Student: The target is the type IV secretion protein Rhs from Thauera: MWKFEYDAHGNLVASQTPEQAKVSTRSTYRYDPALHGLLAGRSVPGSGSAGQSVSYARNALGQVTRAETRDGAGNLVVAYDYQYDAAHRVVRIVDSRGGKALDYAWTPAGRLASTTLDGHVWRFQYDGVGRLAAIVAPNGATIEMKLLQSRARLFLR

The starting design is a 68-residue minibinder: DEDLDEVLEELYEVFERLFEEVGVDEETAEEAFEEFLELLKTLDYEASFNSILLSFFQYFFVVFIRSQ

Co-folded model of the target and the binder:
Amino acid sequence: MWKFEYDAHGNLVASQTPEQAKVSTRSTYRYDPALHGLLAGRSVPGSGSAGQSVSYARNALGQVTRAETRDGAGNLVVAYDYQYDAAHRVVRIVDSRGGKALDYAWTPAGRLASTTLDGHVWRFQYDGVGRLAAIVAPNGATIEMKLLQSRARLFLR
Amino acid sequence: DEDLDEVLEELYEVFERLFEEVGVDEETAEEAFEEFLELLKTLDYEASFNSILLSFFQYFFVVFIRSQ
């Protein structure tokens, strides 16, 4: 059974999966007072170097510009850098180890048009009322988004 | 609830198909989906489908990088 803890402001400060409950551990979440309570980091405990923590740097709009993951000894495991366009939409996320990035392309209407990873392009198709109807995989196969699109709000609890 | 289970099943199938396209094995994809579901359950705000889709692909990228 999943468990969640909140502070007096309603911010999530700890969570526990069923697996974490078996070993009496939990994930913790930190918030940056200078950024009006935006998430500053997350820590997942583990034995030895198996533990991990993530910290976030943000621009003046509160958007993440860099996310760093460190192991339990404090060594940098990976860092992601985030790039935004003039409309403040994410267009690229770069892995610190080089050579790999996730690119986003946007329609003029502000809908996600495609994502690209390592030369593989996923394109998005929308129906007549603007709902995501399909994802076209790099090999041309179509993934239809019937039930998920109609039920997307169920994941917001 | 029955409606929630159907949506989660469809989401898992989408997630698994995306990973198959880049050669991530099934066990890794299952672990990643469980982690993604944990993140979704901690969200306490209304989000557009674009926001969910962005988070989905950001997490997909993270898992792809870890599988390398």

How does it sit?

Tutor: Its third helix lays Phe49, Leu53, Phe57 and Phe61 across a largely hydrophobic target sheet. The first helix runs past target Trp122, Leu148 and Phe155, and the second reaches target Trp2 and Ser15. Every structure and effect on binding here is computed, not measured.

Student: If asparagine 50 to glutamate and glutamine 58 to glutamate were the only differences, would binding stay the same?

Tutor: No, predicted binding increases greatly. In the third helix, position 50 trades a hydrogen bond to target Gly110's backbone for one to Leu112's, plus a salt bridge with Arg111. Glu58 stays against target Ile93 and adds a hydrogen bond to Tyr82. Either new pairing could explain the gain. This variant becomes the baseline, the design that further changes build on.

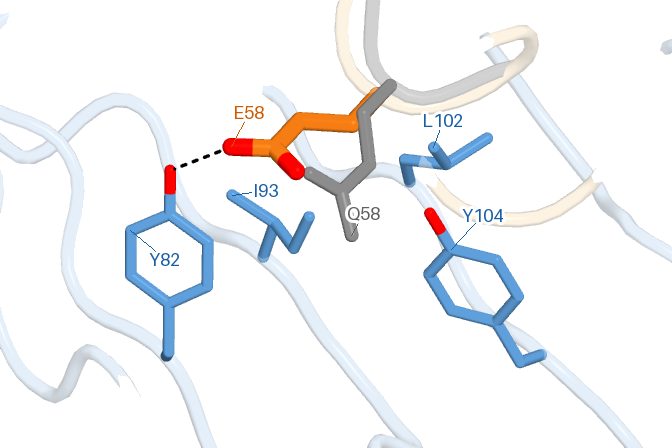
Glutamine 58 to glutamate, with the old side chain gray, the new one orange, and target residues including Tyr82 and Ile93 blue. The close-ups each come from a single predicted structure, whose polar contacts are dashed; the description keeps to bonds found in a majority of the models.

Student: What's the verdict on leucine 4 to arginine with arginine 17 to lysine?

Tutor: Unfavourable, with weaker predicted binding. In the first helix, Arg4 lies against target Leu154 and Phe155, where leucine only grazes Phe155, and position 17 keeps target Ile143. These contacts don't explain the decline.

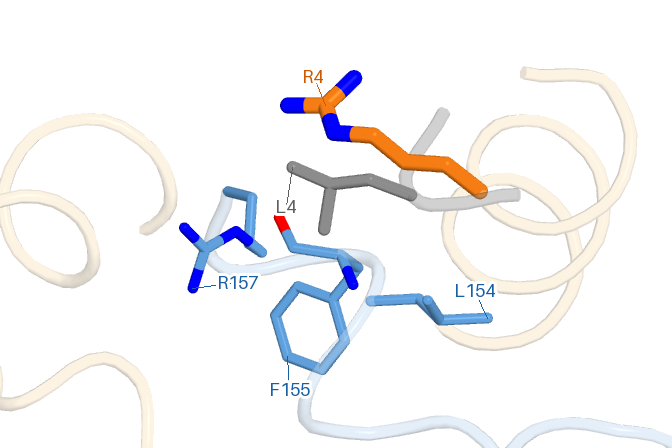
Leucine 4 to arginine, near target Leu154 and Phe155.

Student: Is phenylalanine 64 to tyrosine a help, a hindrance, or neither?

Tutor: Neither, by the prediction. The hydroxyl hydrogen-bonds to target Asp118, but contact with Lys100 goes, perhaps an even trade. The baseline keeps Phe64.

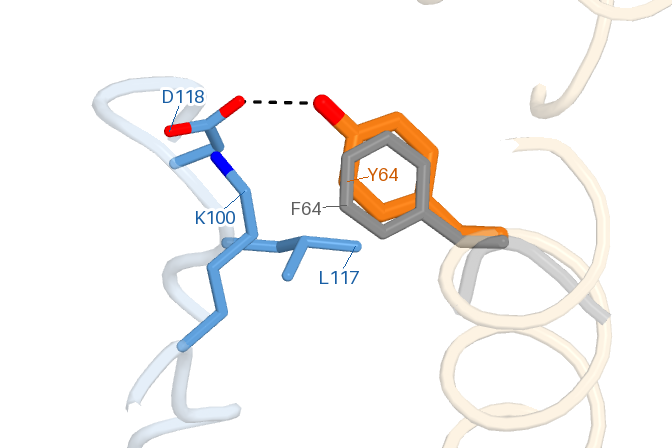
Phenylalanine 64 to tyrosine, near target Lys100, Leu117 and Asp118.

Student: Could leucine 4 to arginine with threonine 42 to serine weaken the interaction?

Tutor: Yes, it is predicted to. Arg4 only brushes target Leu154, while Ser42, in the second helix, loses threonine's packing against target Tyr29 and Leu39. The missing methyl may matter, though either change could be responsible.

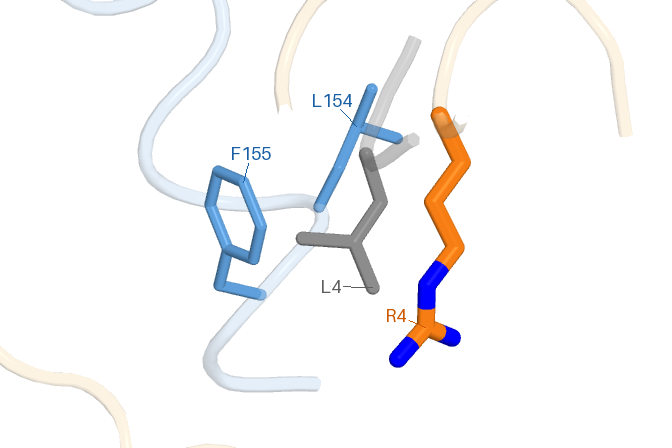
Leucine 4 to arginine, beside target Leu154 and Phe155.

Student: Does glutamate 10 to aspartate damage the interface?

Tutor: Yes, modelled binding suffers. Glu10 reaches from the first helix to hydrogen-bond with the backbone of target Lys146, Leu147 and Leu148. Aspartate hardly reaches Leu147: it has the same charge but is apparently one carbon too short.

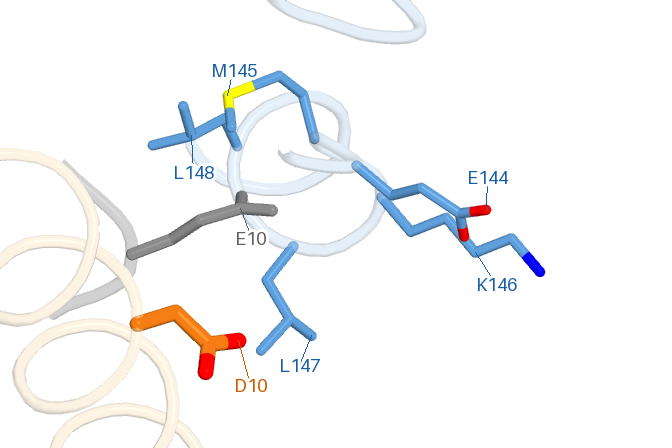
Glutamate 10 to aspartate, beside target Lys146, Leu147 and Leu148.

Student: Is complex formation favoured or disfavoured by glutamate 10 to glutamine with phenylalanine 61 to histidine?

Tutor: Strongly disfavoured in the prediction, which cannot place this variant reliably, so its contacts are unknown. In the baseline, Glu10 holds the target loop and Phe61 nestles among target Tyr80, Ile93, Leu102 and Leu117. Removing the charge and making the ring polar may loosen both anchors.

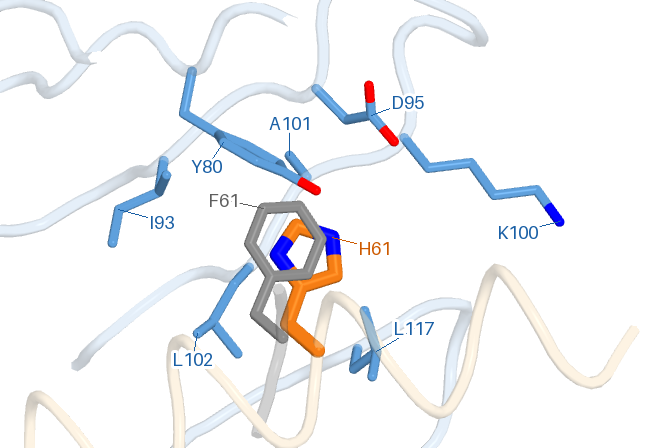
Phenylalanine 61 to histidine, among target Tyr80, Ile93, Leu102 and Leu117.

Student: If tyrosine 45 to proline were the only difference from the baseline, would binding stay the same?

Tutor: No, computed binding rises greatly. This loop position keeps target Arg157 but gives up Phe155 and a backbone hydrogen bond with Leu156. Binder Val7 and Leu8 now meet target Phe155. Proline may stiffen the loop and make room for the first helix. Pro45 joins Glu50 and Glu58 in the baseline.

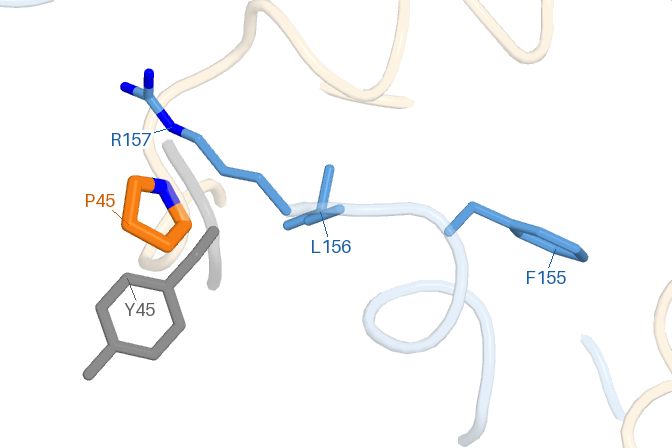
Tyrosine 45 to proline, near target Phe155, Leu156 and Arg157.

Student: What's the verdict on alanine 47 to phenylalanine?

Tutor: Very unfavourable, with much weaker predicted binding. The loop alanine skims target Leu156, whereas phenylalanine finds no lasting partner, and the second helix loses contacts with target Arg42, Leu39 and Phe155. The bulk may distort the loop.

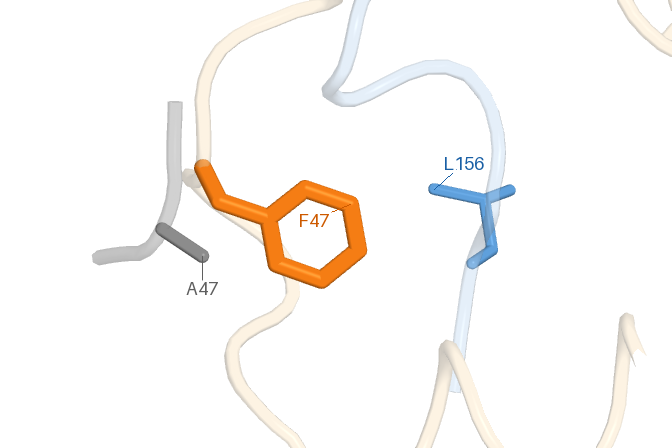
Alanine 47 to phenylalanine, near target Leu156.

Student: Are glutamate 2 to phenylalanine and leucine 11 to glutamine a help, a hindrance, or neither?

Tutor: A large predicted hindrance. Position 2, previously free, gains target Leu154, but Gln11 loses leucine's contacts with target Leu148 and Phe155. A polar amide probably suits that greasy patch poorly, although its effect isn't isolated.

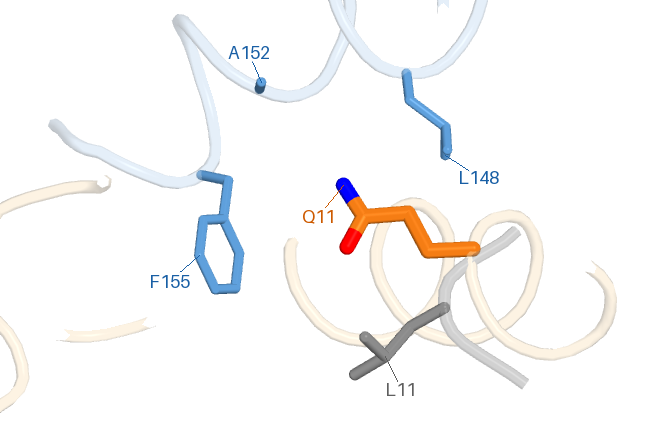
Leucine 11 to glutamine, near target Leu148, Ala152 and Phe155.

Student: Could threonine 42 to serine with phenylalanine 64 to tyrosine weaken the interaction?

Tutor: Yes, modelled binding falls sharply. Ser42 again loses target Tyr29 and Leu39, while Tyr64 keeps its neighbours and adds a hydrogen bond to target Asp118. Tyrosine alone is neutral on the earlier baseline, so suspicion falls on serine.

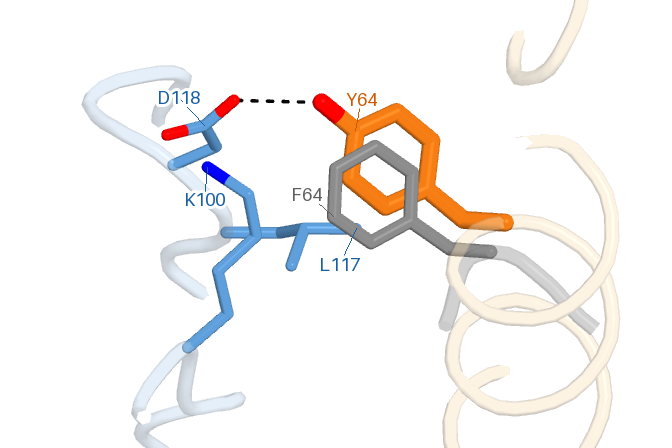
Phenylalanine 64 to tyrosine, beside target Lys100, Leu117 and Asp118.

Student: Do leucine 4 to arginine and phenylalanine 49 to leucine damage the interface?

Tutor: Yes, binding is expected to suffer badly. Position 4 shifts from target Phe155 to Leu154. Binder Phe49 spans target Leu132, Leu148, Gln149 and Ala152, but leucine reaches only Leu132. It probably underfills the pocket, though arginine may contribute.

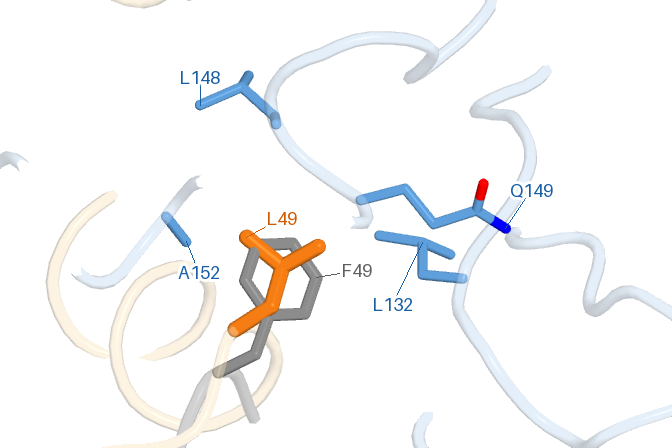
Phenylalanine 49 to leucine, among target Leu132, Leu148, Gln149 and Ala152.

Student: Is complex formation favoured or disfavoured by valine 14 to isoleucine?

Tutor: Neither; predicted binding is about the same. This first-helix position keeps target Ile143 and adds Met145, so the extra carbon seems to fit without benefit. The baseline keeps Val14.

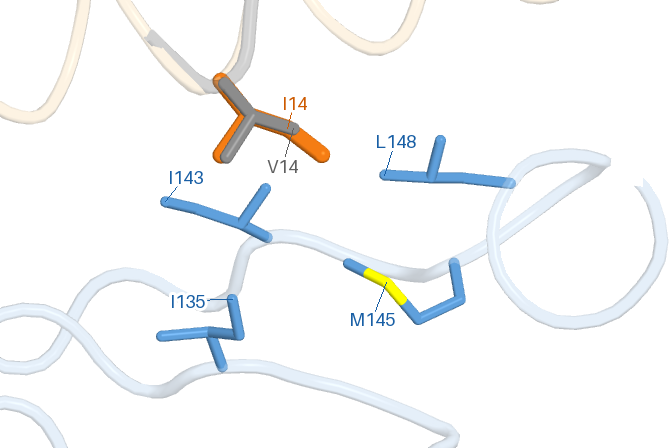
Valine 14 to isoleucine, near target Ile143 and Met145.

Student: If leucine 54 to glutamate and phenylalanine 60 to leucine were the only differences, would binding stay the same?

Tutor: No, computed binding drops steeply. Glu54 keeps target Val90, Tyr104 and Trp106 and gains a backbone hydrogen bond to Tyr104, but loses Leu112. Binder Leu60 still meets target Leu117 and Trp122. Burying a charge may be costly, as may losing the ring.

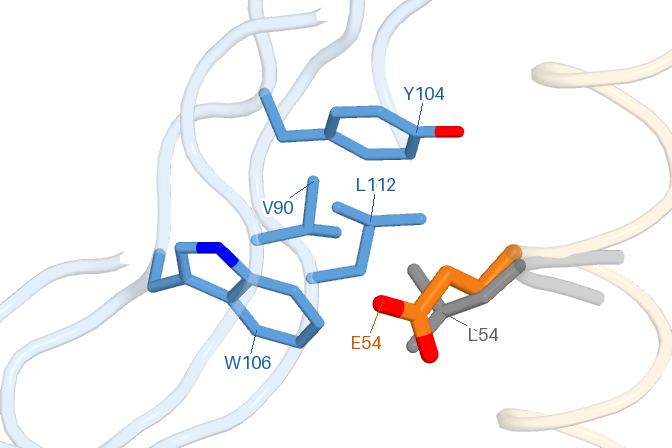
Leucine 54 to glutamate, among target Val90, Tyr104, Trp106 and Leu112.

Student: What's the verdict on glutamate 34 to proline?

Tutor: Very unfavourable for predicted binding. Its contact with target Trp2 disappears, and neighbouring Glu35 stops packing against target Arg42. Unlike position 45, this one lies within a helix, where proline probably disrupts backbone hydrogen bonding.

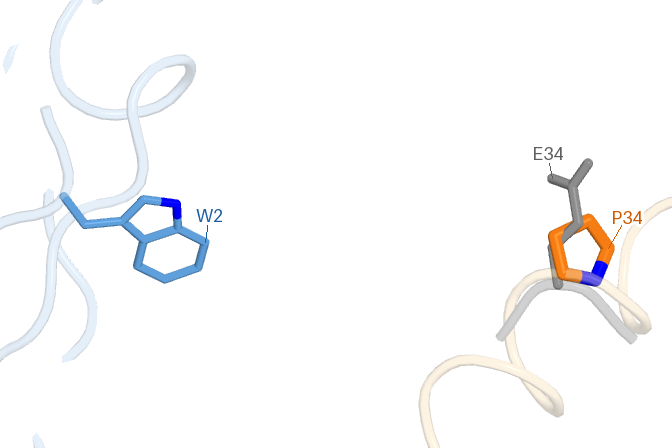
Glutamate 34 to proline, near target Trp2.

Student: Is leucine 53 to isoleucine a help, a hindrance, or neither?

Tutor: A hindrance, as modelled. Leucine reaches from the third helix to target Leu112, Phe124 and Leu132, while isoleucine retains only Leu132. Branching nearer the backbone seems to spoil the fit.

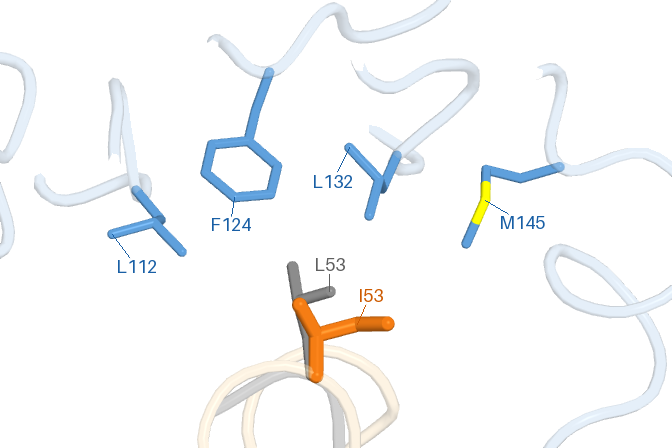
Leucine 53 to isoleucine, near target Leu112, Phe124 and Leu132.

Student: Could glutamate 2 to threonine with leucine 4 to phenylalanine weaken the interaction?

Tutor: Unlikely; it is expected to stay similar. Neither residue at position 2 holds the target, and Phe4 adds target Leu154 to the existing Phe155 contact. Extra packing at this edge seems to count for little, and the baseline stands.

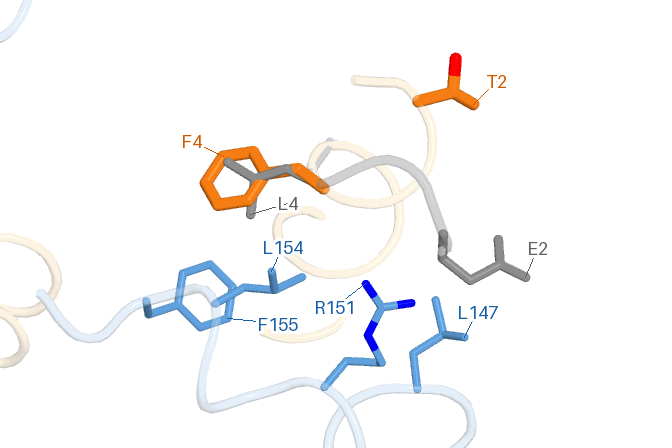
Leucine 4 to phenylalanine and glutamate 2 to threonine, with target Leu154 and Phe155.

Student: Do glutamate 50 to serine and isoleucine 65 to leucine damage the interface?

Tutor: Yes, predicted binding suffers greatly. In this baseline Glu50 rests against target Trp106, whereas serine has no lasting contact. Leu65 keeps isoleucine's partners, target Tyr80, Asp95 and Lys100. That points toward position 50 without proving it.

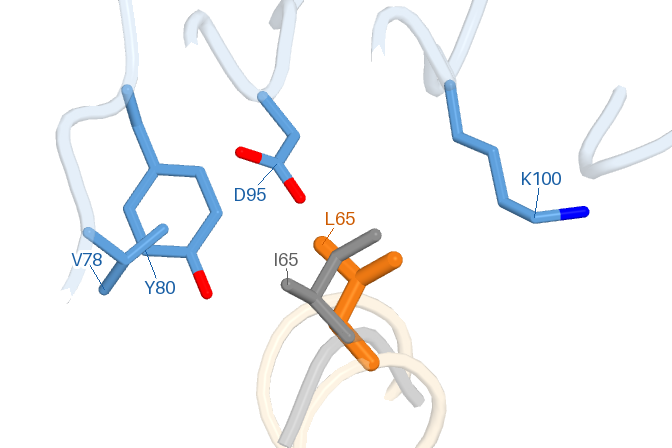
Isoleucine 65 to leucine, near target Tyr80, Asp95 and Lys100.

Student: Which design comes out best?

Tutor: The one carrying Pro45, Glu50 and Glu58, with a confidently modelled interface and far better predicted binding than the start: DEDLDEVLEELYEVFERLFEEVGVDEETAEEAFEEFLELLKTLDPEASFESILLSFFEYFFVVFIRSQ

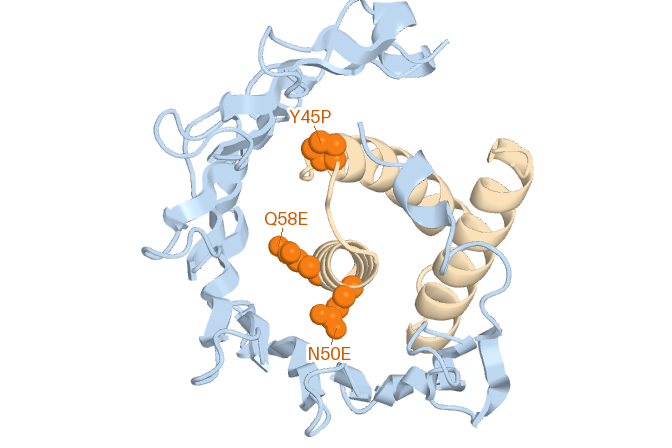
The final complex, with the target pale blue, the binder pale orange, and the changed side chains as orange spheres.

Student: So what does this target want from a binder?

Tutor: The predictions favour closely fitting hydrophobic side chains along its sheet: binder Phe49, Leu53, Leu54, Phe57 and Phe61, with Leu11 against target Leu148 and Phe155. Around that core, they favour a glutamate at binder position 10 to reach the target backbone, Glu50 and Glu58 together, threonine at 42 and proline in the loop at 45.

They disfavour proline at helical position 34, bulk at 47, isoleucine at 53 and a shorter side chain at 10. Less certainly, since those changes come in pairs, they argue against arginine at 4, polar residues at 11, 54 or 61, and smaller ones at 42, 49 or 50.